Side-chain substitutions in a minibinder against a Methanomicrobiales plasmid stabilization protein

The target is a plasmid stabilization system protein from Methanomicrobiales, or possibly one domain of it: MQIRIEDRAKEFIRGLPEKDRRIIGEHIEELIHHPHARWNIKRLKTKKPHWRMHISWKYTLFYSIDADMILIEKIMTIEQAHKKYGKI

The starting minibinder has the sequence: SLARRLLREAIRLIRAASDVAELERVASRVYQRRMGDADEEEAAAEEARESPRAKRFRRVMRRILDVYPPDEAYRVLNRLWRLMQRLKAQQ

Predicted structure:
């Protein structure tokens, strides 16, 4: 499994405090080993399969898996995700 | 304490499980229901098919989320998840 992070997700991470950047990085690295089998991961009901992962009660990370690639598409706060998408 | 007893019971159930992956799905479902983002019809159907051990584990996990402060609950969930991964690797 390989990780790719889209530019908008990289930009979001760059704007975070150092502690939060480290925590997000650790969670992203863990996806390599456990891409969809974790208590804070939920598969979304979309046409193309997508997942979201909650991180530290604070962030929602959206990703997809294509063959051996995990694509981190966007990251926002859980509060932002609820406002934009409703319950996820 | 109640918190410690709940954690010990969760660990006991995981260590005794023949199907650790079933318990992993239970923990995820408990979390999603607590966050308000579970598909309730799907969750109810899954719960109807749970083994006796999975039903006991579900009750324990719900109480853990009720009793532990939020930051501690997050750490407990991660600890239990890591235990489940270790046990799956040994089977």
């Amino acid at each position: 499994m390989q990780i790719r992070i889209e530019d908008r997700a990289k930009e979001f991470i760059r704007g975070l405090p150092e502690k939060d950047r480290r925590i997000i990085g650790e969670h992203i690295e863990e996806l390599i080993h456990h891409p969809h089998a974790r208590w804070n991961i939920k598969r979304l009901k979309t046409k193309k399969p997508h997942w979201r992962m909650h991180i530290s009660w604070k962030y929602t990370l959206f990703y997809s898996i294509d063959a051996d690639m995990i694509l981190i598409e966007k990251i926002m706060t859980i509060e932002q995700a609820h406002k934009k998408y409703g319950k996820i | 304490s109640l918190a410690r007893r709940l954690l010990r019971e969760a660990i006991r159930l995981i260590r005794a499980a023949s199907d650790v992956a079933e318990l992993e799905r239970v923990a995820s479902r408990v979390y999603q229901r607590r966050m308000g983002d579970a598909d309730e019809e799907e969750a109810a159907a899954e719960e109807a098919r749970e083994s006796p051990r999975a039903k006991r584990f579900r009750r324990v996990m719900r109480r853990i989320l009720d009793v532990y402060p939020p930051d501690e609950a997050y750490r407990v969930l991660n600890r239990l998840w890591r235990l489940m991964q270790r046990l799956k690797a040994q089977q």

All structures and effects on binding described here are computed, and none has been measured.

The first mutant, p.Tyr31Asn in helix 2 of the binder, is expected to be a much weaker binder than the starting design, which serves as the reference. Tyr31 lies against target Trp39, Asn40, His54 and Trp57 and hydrogen bonds to His54. With asparagine, the binder cannot be placed reliably, probably because a small amide cannot cover this largely aromatic surface.

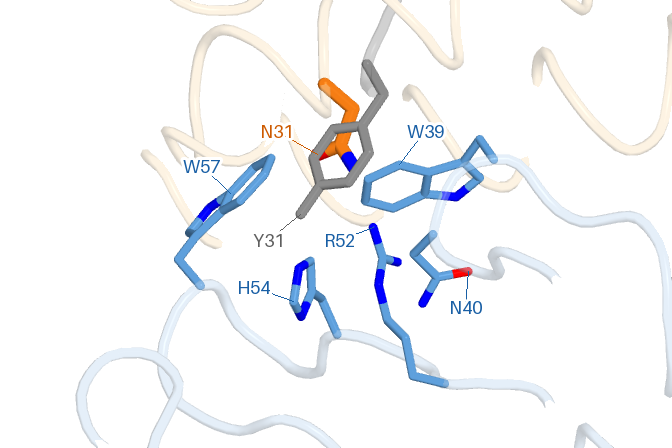
The p.Tyr31Asn site, with the old side chain in gray, the new in orange, and target Trp39, Asn40, Arg52, His54 and Trp57 in blue. Only one of the repeated predictions is pictured each time, with dashes for its possible hydrogen bonds; some don't hold up in repeat predictions, and the text doesn't count them.

In helix 5, p.Trp81Ile is predicted to diminish binding greatly. The reference tryptophan rests on target His34, Arg38 and Trp39 and hydrogen bonds to the backbone of Ala37. Isoleucine has neither a broad ring nor a side-chain donor, which may explain why no dependable complex emerges.

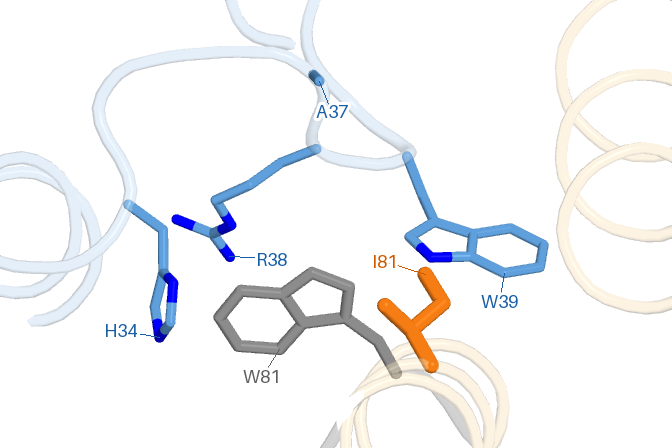
Binder p.Trp81Ile beside target His34, Ala37, Arg38 and Trp39.

With the loop substitution p.Asp37Asn, predicted binding is weaker. Asp37 forms a salt bridge with target Arg52, makes a backbone hydrogen bond to Lys42 and touches Lys87 and Ile88. Asparagine keeps much of this arrangement but offers Arg52 only a hydrogen bond, and the salt bridge from binder Asp39 to target Lys45 disappears. Negative charge thus seems useful beside this basic patch.

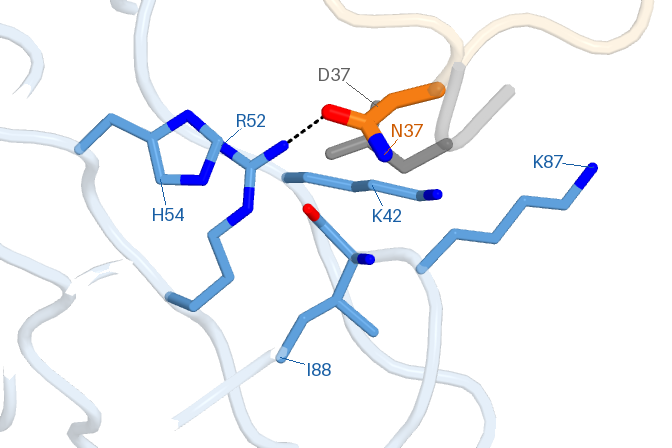
Binder p.Asp37Asn among target Lys42, Arg52, Lys87 and Ile88.

The helix 5 substitution p.Tyr74Glu is expected to enhance affinity, and this mutant becomes the reference. Tyrosine spreads across target Trp39, Ile55, Ser56 and Trp57, hydrogen bonding to His27 and the Ser56 backbone. Glutamate packs only against Trp39 but bonds to His27 and Ser56, suggesting that well-placed acceptors matter more here than bulk. Contacts also shift elsewhere, with binder Met35 reaching target Ile78.

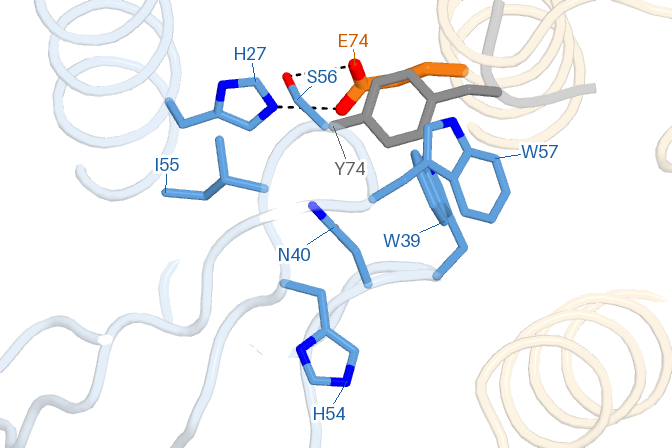
Binder p.Tyr74Glu with target His27, Trp39, Ile55, Ser56 and Trp57.

Combining p.Met35Lys, p.Glu74Asn and p.Leu77Phe is expected to hurt binding severely. In the reference, Met35 of helix 2 contacts target Trp57 and Ile78, while Leu77 of helix 5 contacts target Trp39 and Trp57. The mutant puts a charge at one hydrophobic contact, enlarges the side chain at the other and removes the Glu74 carboxylate. Its binding geometry is uncertain, and no single substitution can be blamed.

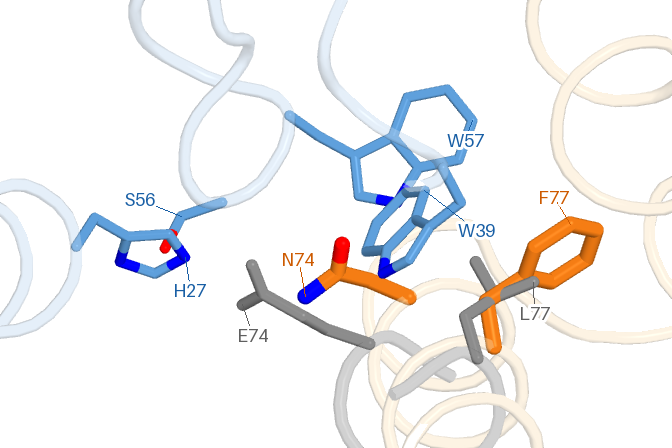
Binder p.Glu74Asn and p.Leu77Phe near target His27, Trp39, Ser56 and Trp57.

The charge reversal p.Glu74Arg is expected to reduce affinity sharply. Arginine still touches target Trp39 but loses the hydrogen bonds to His27 and Ser56. Its guanidinium group donates hydrogen bonds, so it is probably a poor replacement at a site that suits an acceptor.

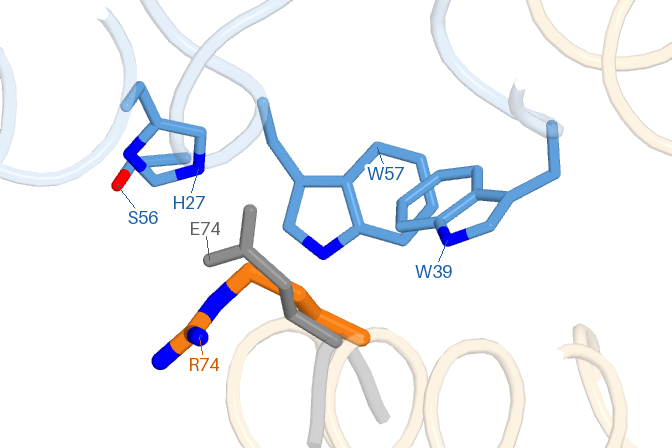
Binder p.Glu74Arg facing target His27, Trp39, Ser56 and Trp57.

For p.Met35Lys, p.Glu40Leu and p.Glu74Gln together, predicted binding is far weaker. Glu40, in helix 3, only grazes target Lys87 in the reference, and the mutant yields no trustworthy complex to compare. Both triple mutants so far introduce Lys35 and neutralize binder position 74, making these plausible causes, although neither is isolated.

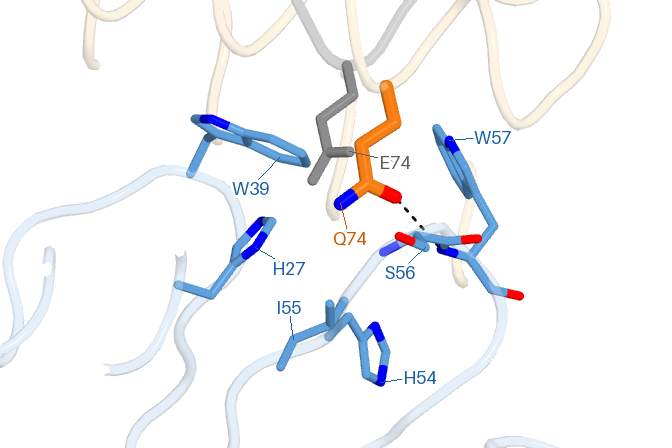
Binder p.Glu74Gln alongside target His27, Trp39, Ser56 and Trp57.

The set p.Ala3Lys, p.Ser28Asn and p.Tyr31His is predicted to boost binding, and all three pass into the reference. In helix 2, Ser28 scarcely reaches target Trp39, whereas the longer Asn28 hydrogen bonds to the target backbone at Arg38, Trp39 and Ile41. His31 keeps a ring against target Trp39, His54 and Trp57 and bonds to His54. Position 3, in helix 1, makes no consistent contact before or after. The new backbone bonds are an attractive explanation, but the contributions cannot be separated.

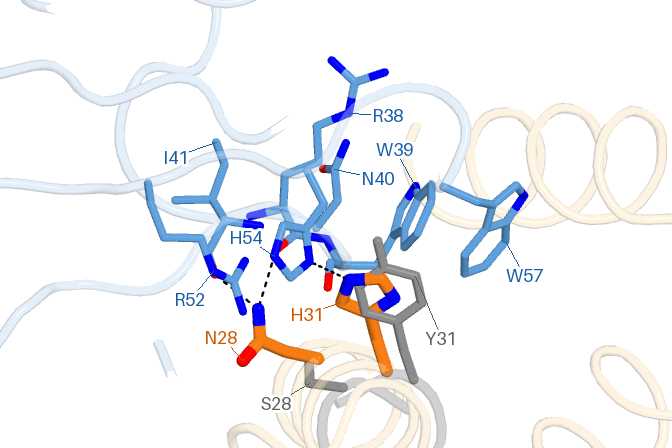
Binder p.Tyr31His and p.Ser28Asn with target Arg38, Trp39, Ile41, His54 and Trp57.

A mutant bearing p.Asn28Val, p.His31Tyr and p.Asp39Tyr leaves predicted affinity about the same, so the reference stands. Val28 gives up the backbone bonds but touches target Trp39, and Tyr31 occupies its original aromatic site. The loop tyrosine at binder position 39 leans on target Lys87, replacing a marginal contact with Lys45. Added packing may offset the lost hydrogen bonds.

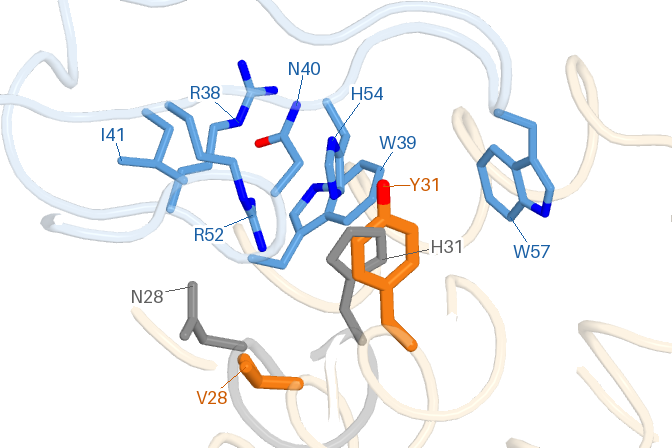
Binder p.His31Tyr and p.Asn28Val against target Arg38, Trp39, Asn40, Ile41, His54 and Trp57.

The helix 5 mutant p.Asn78Leu is expected to be a far weaker binder. Asn78 hydrogen bonds to target Arg38 and Trp39, which a leucine side chain cannot do, and the mutant has no well-defined placement on the target. Leucine may be the wrong shape to compensate through packing.

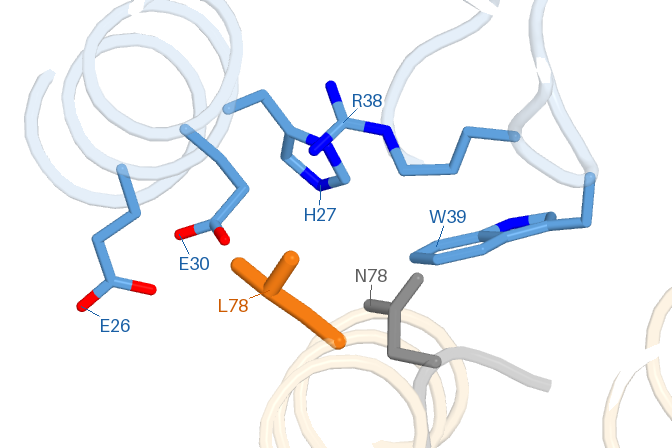
Binder p.Asn78Leu near target Glu26, His27, Glu30, Arg38 and Trp39.

Together, p.Asp37Trp, p.Asp39Trp and p.Trp81Asp are predicted to diminish binding greatly. Trp37 contacts target His54, Ile78, His82, Lys87 and Ile88 but forfeits the Arg52 salt bridge, and the other new tryptophan touches Lys87. Asp81 pairs with target Arg38 while losing His34 and Ala37. The new contacts apparently fail to repay these losses, though each substitution's share is unknown.

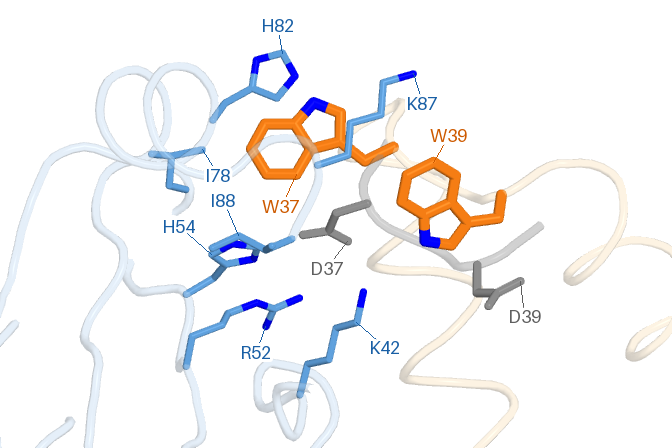
Binder p.Asp37Trp and p.Asp39Trp among target Arg52, His54, Ile78, His82, Lys87 and Ile88.

Predicted binding is essentially unchanged by p.Asn78Met, which is not carried forward. Methionine exchanges the hydrogen bonds to target Arg38 and Trp39 for packing against His27 and Arg38. Those bonds therefore appear replaceable, and a flexible, unbranched chain may fit where branched leucine does not.

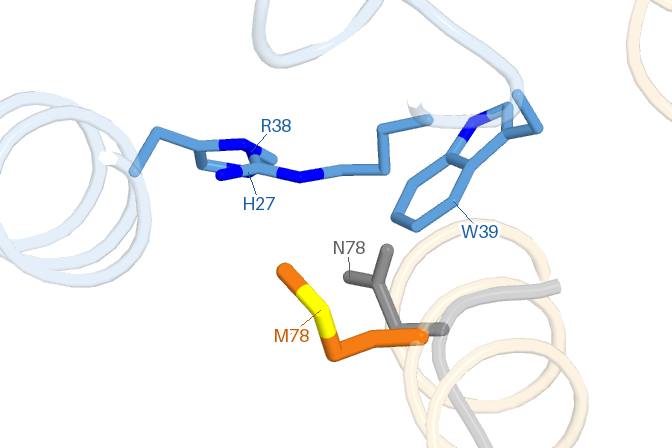
Binder p.Asn78Met beside target His27, Arg38 and Trp39.

On its own, p.Asp37Trp is expected to reduce affinity steeply. It removes the carboxylate that pairs with target Arg52 and inserts a large ring, and the resulting complex is too uncertain to interpret. This substitution could thus suffice for the earlier loss alongside p.Asp39Trp and p.Trp81Asp, although those need not be harmless.

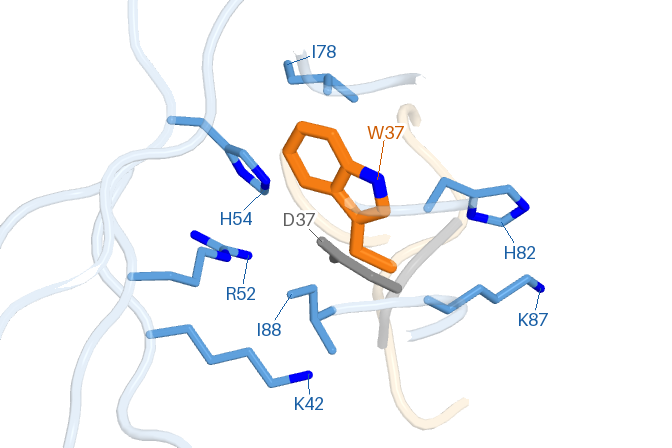
Binder p.Asp37Trp with target Lys42, Arg52, His54, Lys87 and Ile88.

The substitution p.Leu77Met is expected to help binding and joins the reference. Leucine touches target Trp39 and Trp57, whereas methionine touches only Trp39, and binder Pro70 also stops packing against Trp57. The contacts do not explain the gain, though the more flexible side chain may settle better against Trp39.

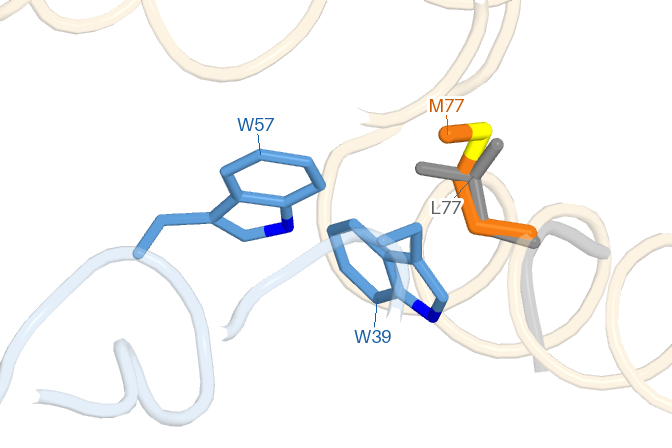
Binder p.Leu77Met next to target Trp39 and Trp57.

With p.Asp37Tyr, the design is expected to be a weaker binder. Tyrosine lies against target His54, Ile78, His82, Lys87 and Ile88, but the Arg52 salt bridge and the backbone bond to Lys42 are gone. Broader packing again seems a poor exchange for the charge pair.

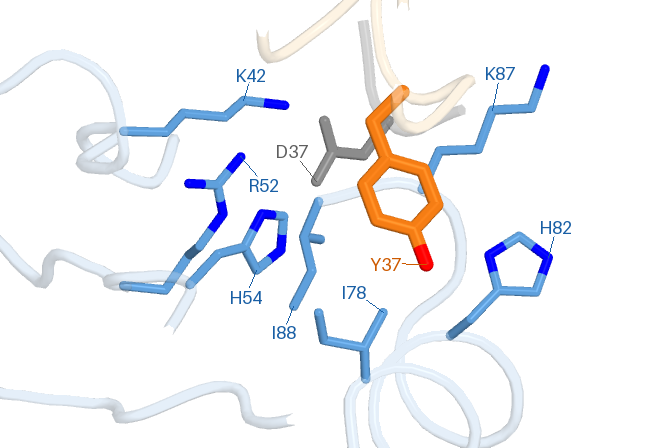
Binder p.Asp37Tyr amid target Lys42, Arg52, His54, Ile78, His82, Lys87 and Ile88.

Introducing p.Glu74Lys makes predicted binding much weaker. Lysine still bonds to target Ser56 and touches Ser56 and Trp57, but loses the His27 hydrogen bond and the Trp39 contact. Tyrosine and glutamate both bond to His27 while neither basic residue does, which points to that bond, or to an intolerance of positive charge here.

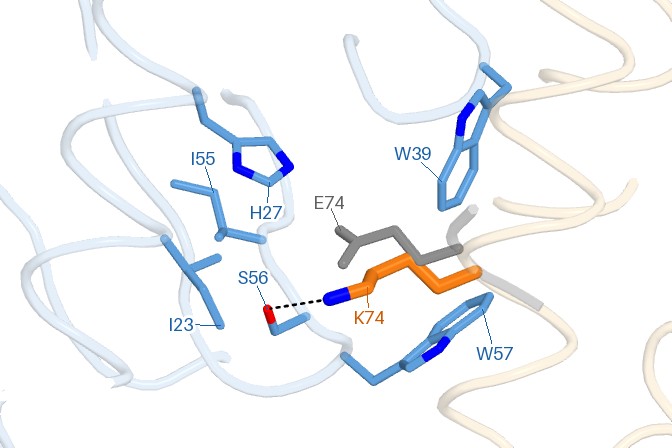
Binder p.Glu74Lys facing target His27, Trp39, Ser56 and Trp57.

In helix 3, p.Glu42Arg is expected to leave affinity much as it is, and the reference is retained. Glu42 forms a salt bridge with target Lys45, whereas arginine finds no lasting partner. The bridge appears to contribute little, as is common for ion pairs exposed to water.

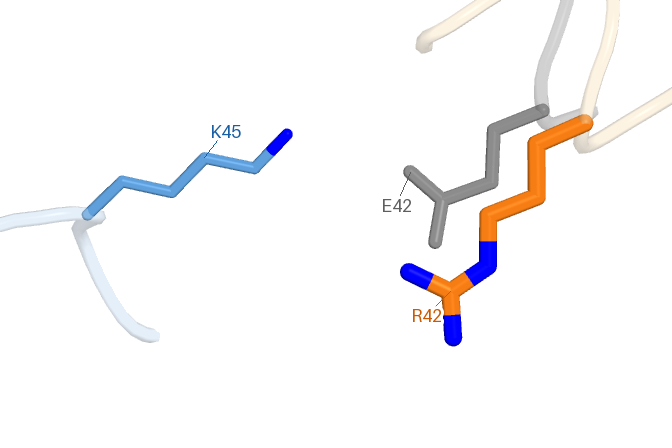
Binder p.Glu42Arg and target Lys45.

The best design overall carries p.Ala3Lys, p.Ser28Asn, p.Tyr31His, p.Tyr74Glu and p.Leu77Met. Its interface is modelled with confidence, and its predicted binding is far stronger than that of the starting design. Its sequence is: SLKRRLLREAIRLIRAASDVAELERVANRVHQRRMGDADEEEAAAEEARESPRAKRFRRVMRRILDVYPPDEAERVMNRLWRLMQRLKAQQ

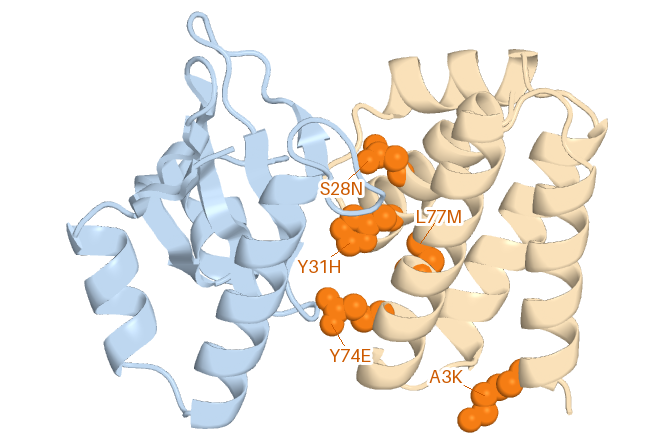
The final complex, with the target in pale blue, the binder in pale orange and side chains that differ from the start as orange spheres.

The predictions favor a binder whose helices 2 and 5 surround target Trp39 and Trp57. On the binder, this means a ring at position 31 (histidine or tyrosine), tryptophan at 81, methionine at 77 and probably a hydrophobic residue at 35. The preferred polar anchors are Asp37, facing target Arg52, and Glu74, facing target His27 and Ser56. Binder Asn28 suits the target backbone, although its benefit is not isolated, and position 78 accepts asparagine or methionine. The predictions disfavor replacing the rings at 31 and 81 with smaller non-aromatic side chains, neutralizing or enlarging Asp37, and placing a positive charge at 74 or leucine at 78.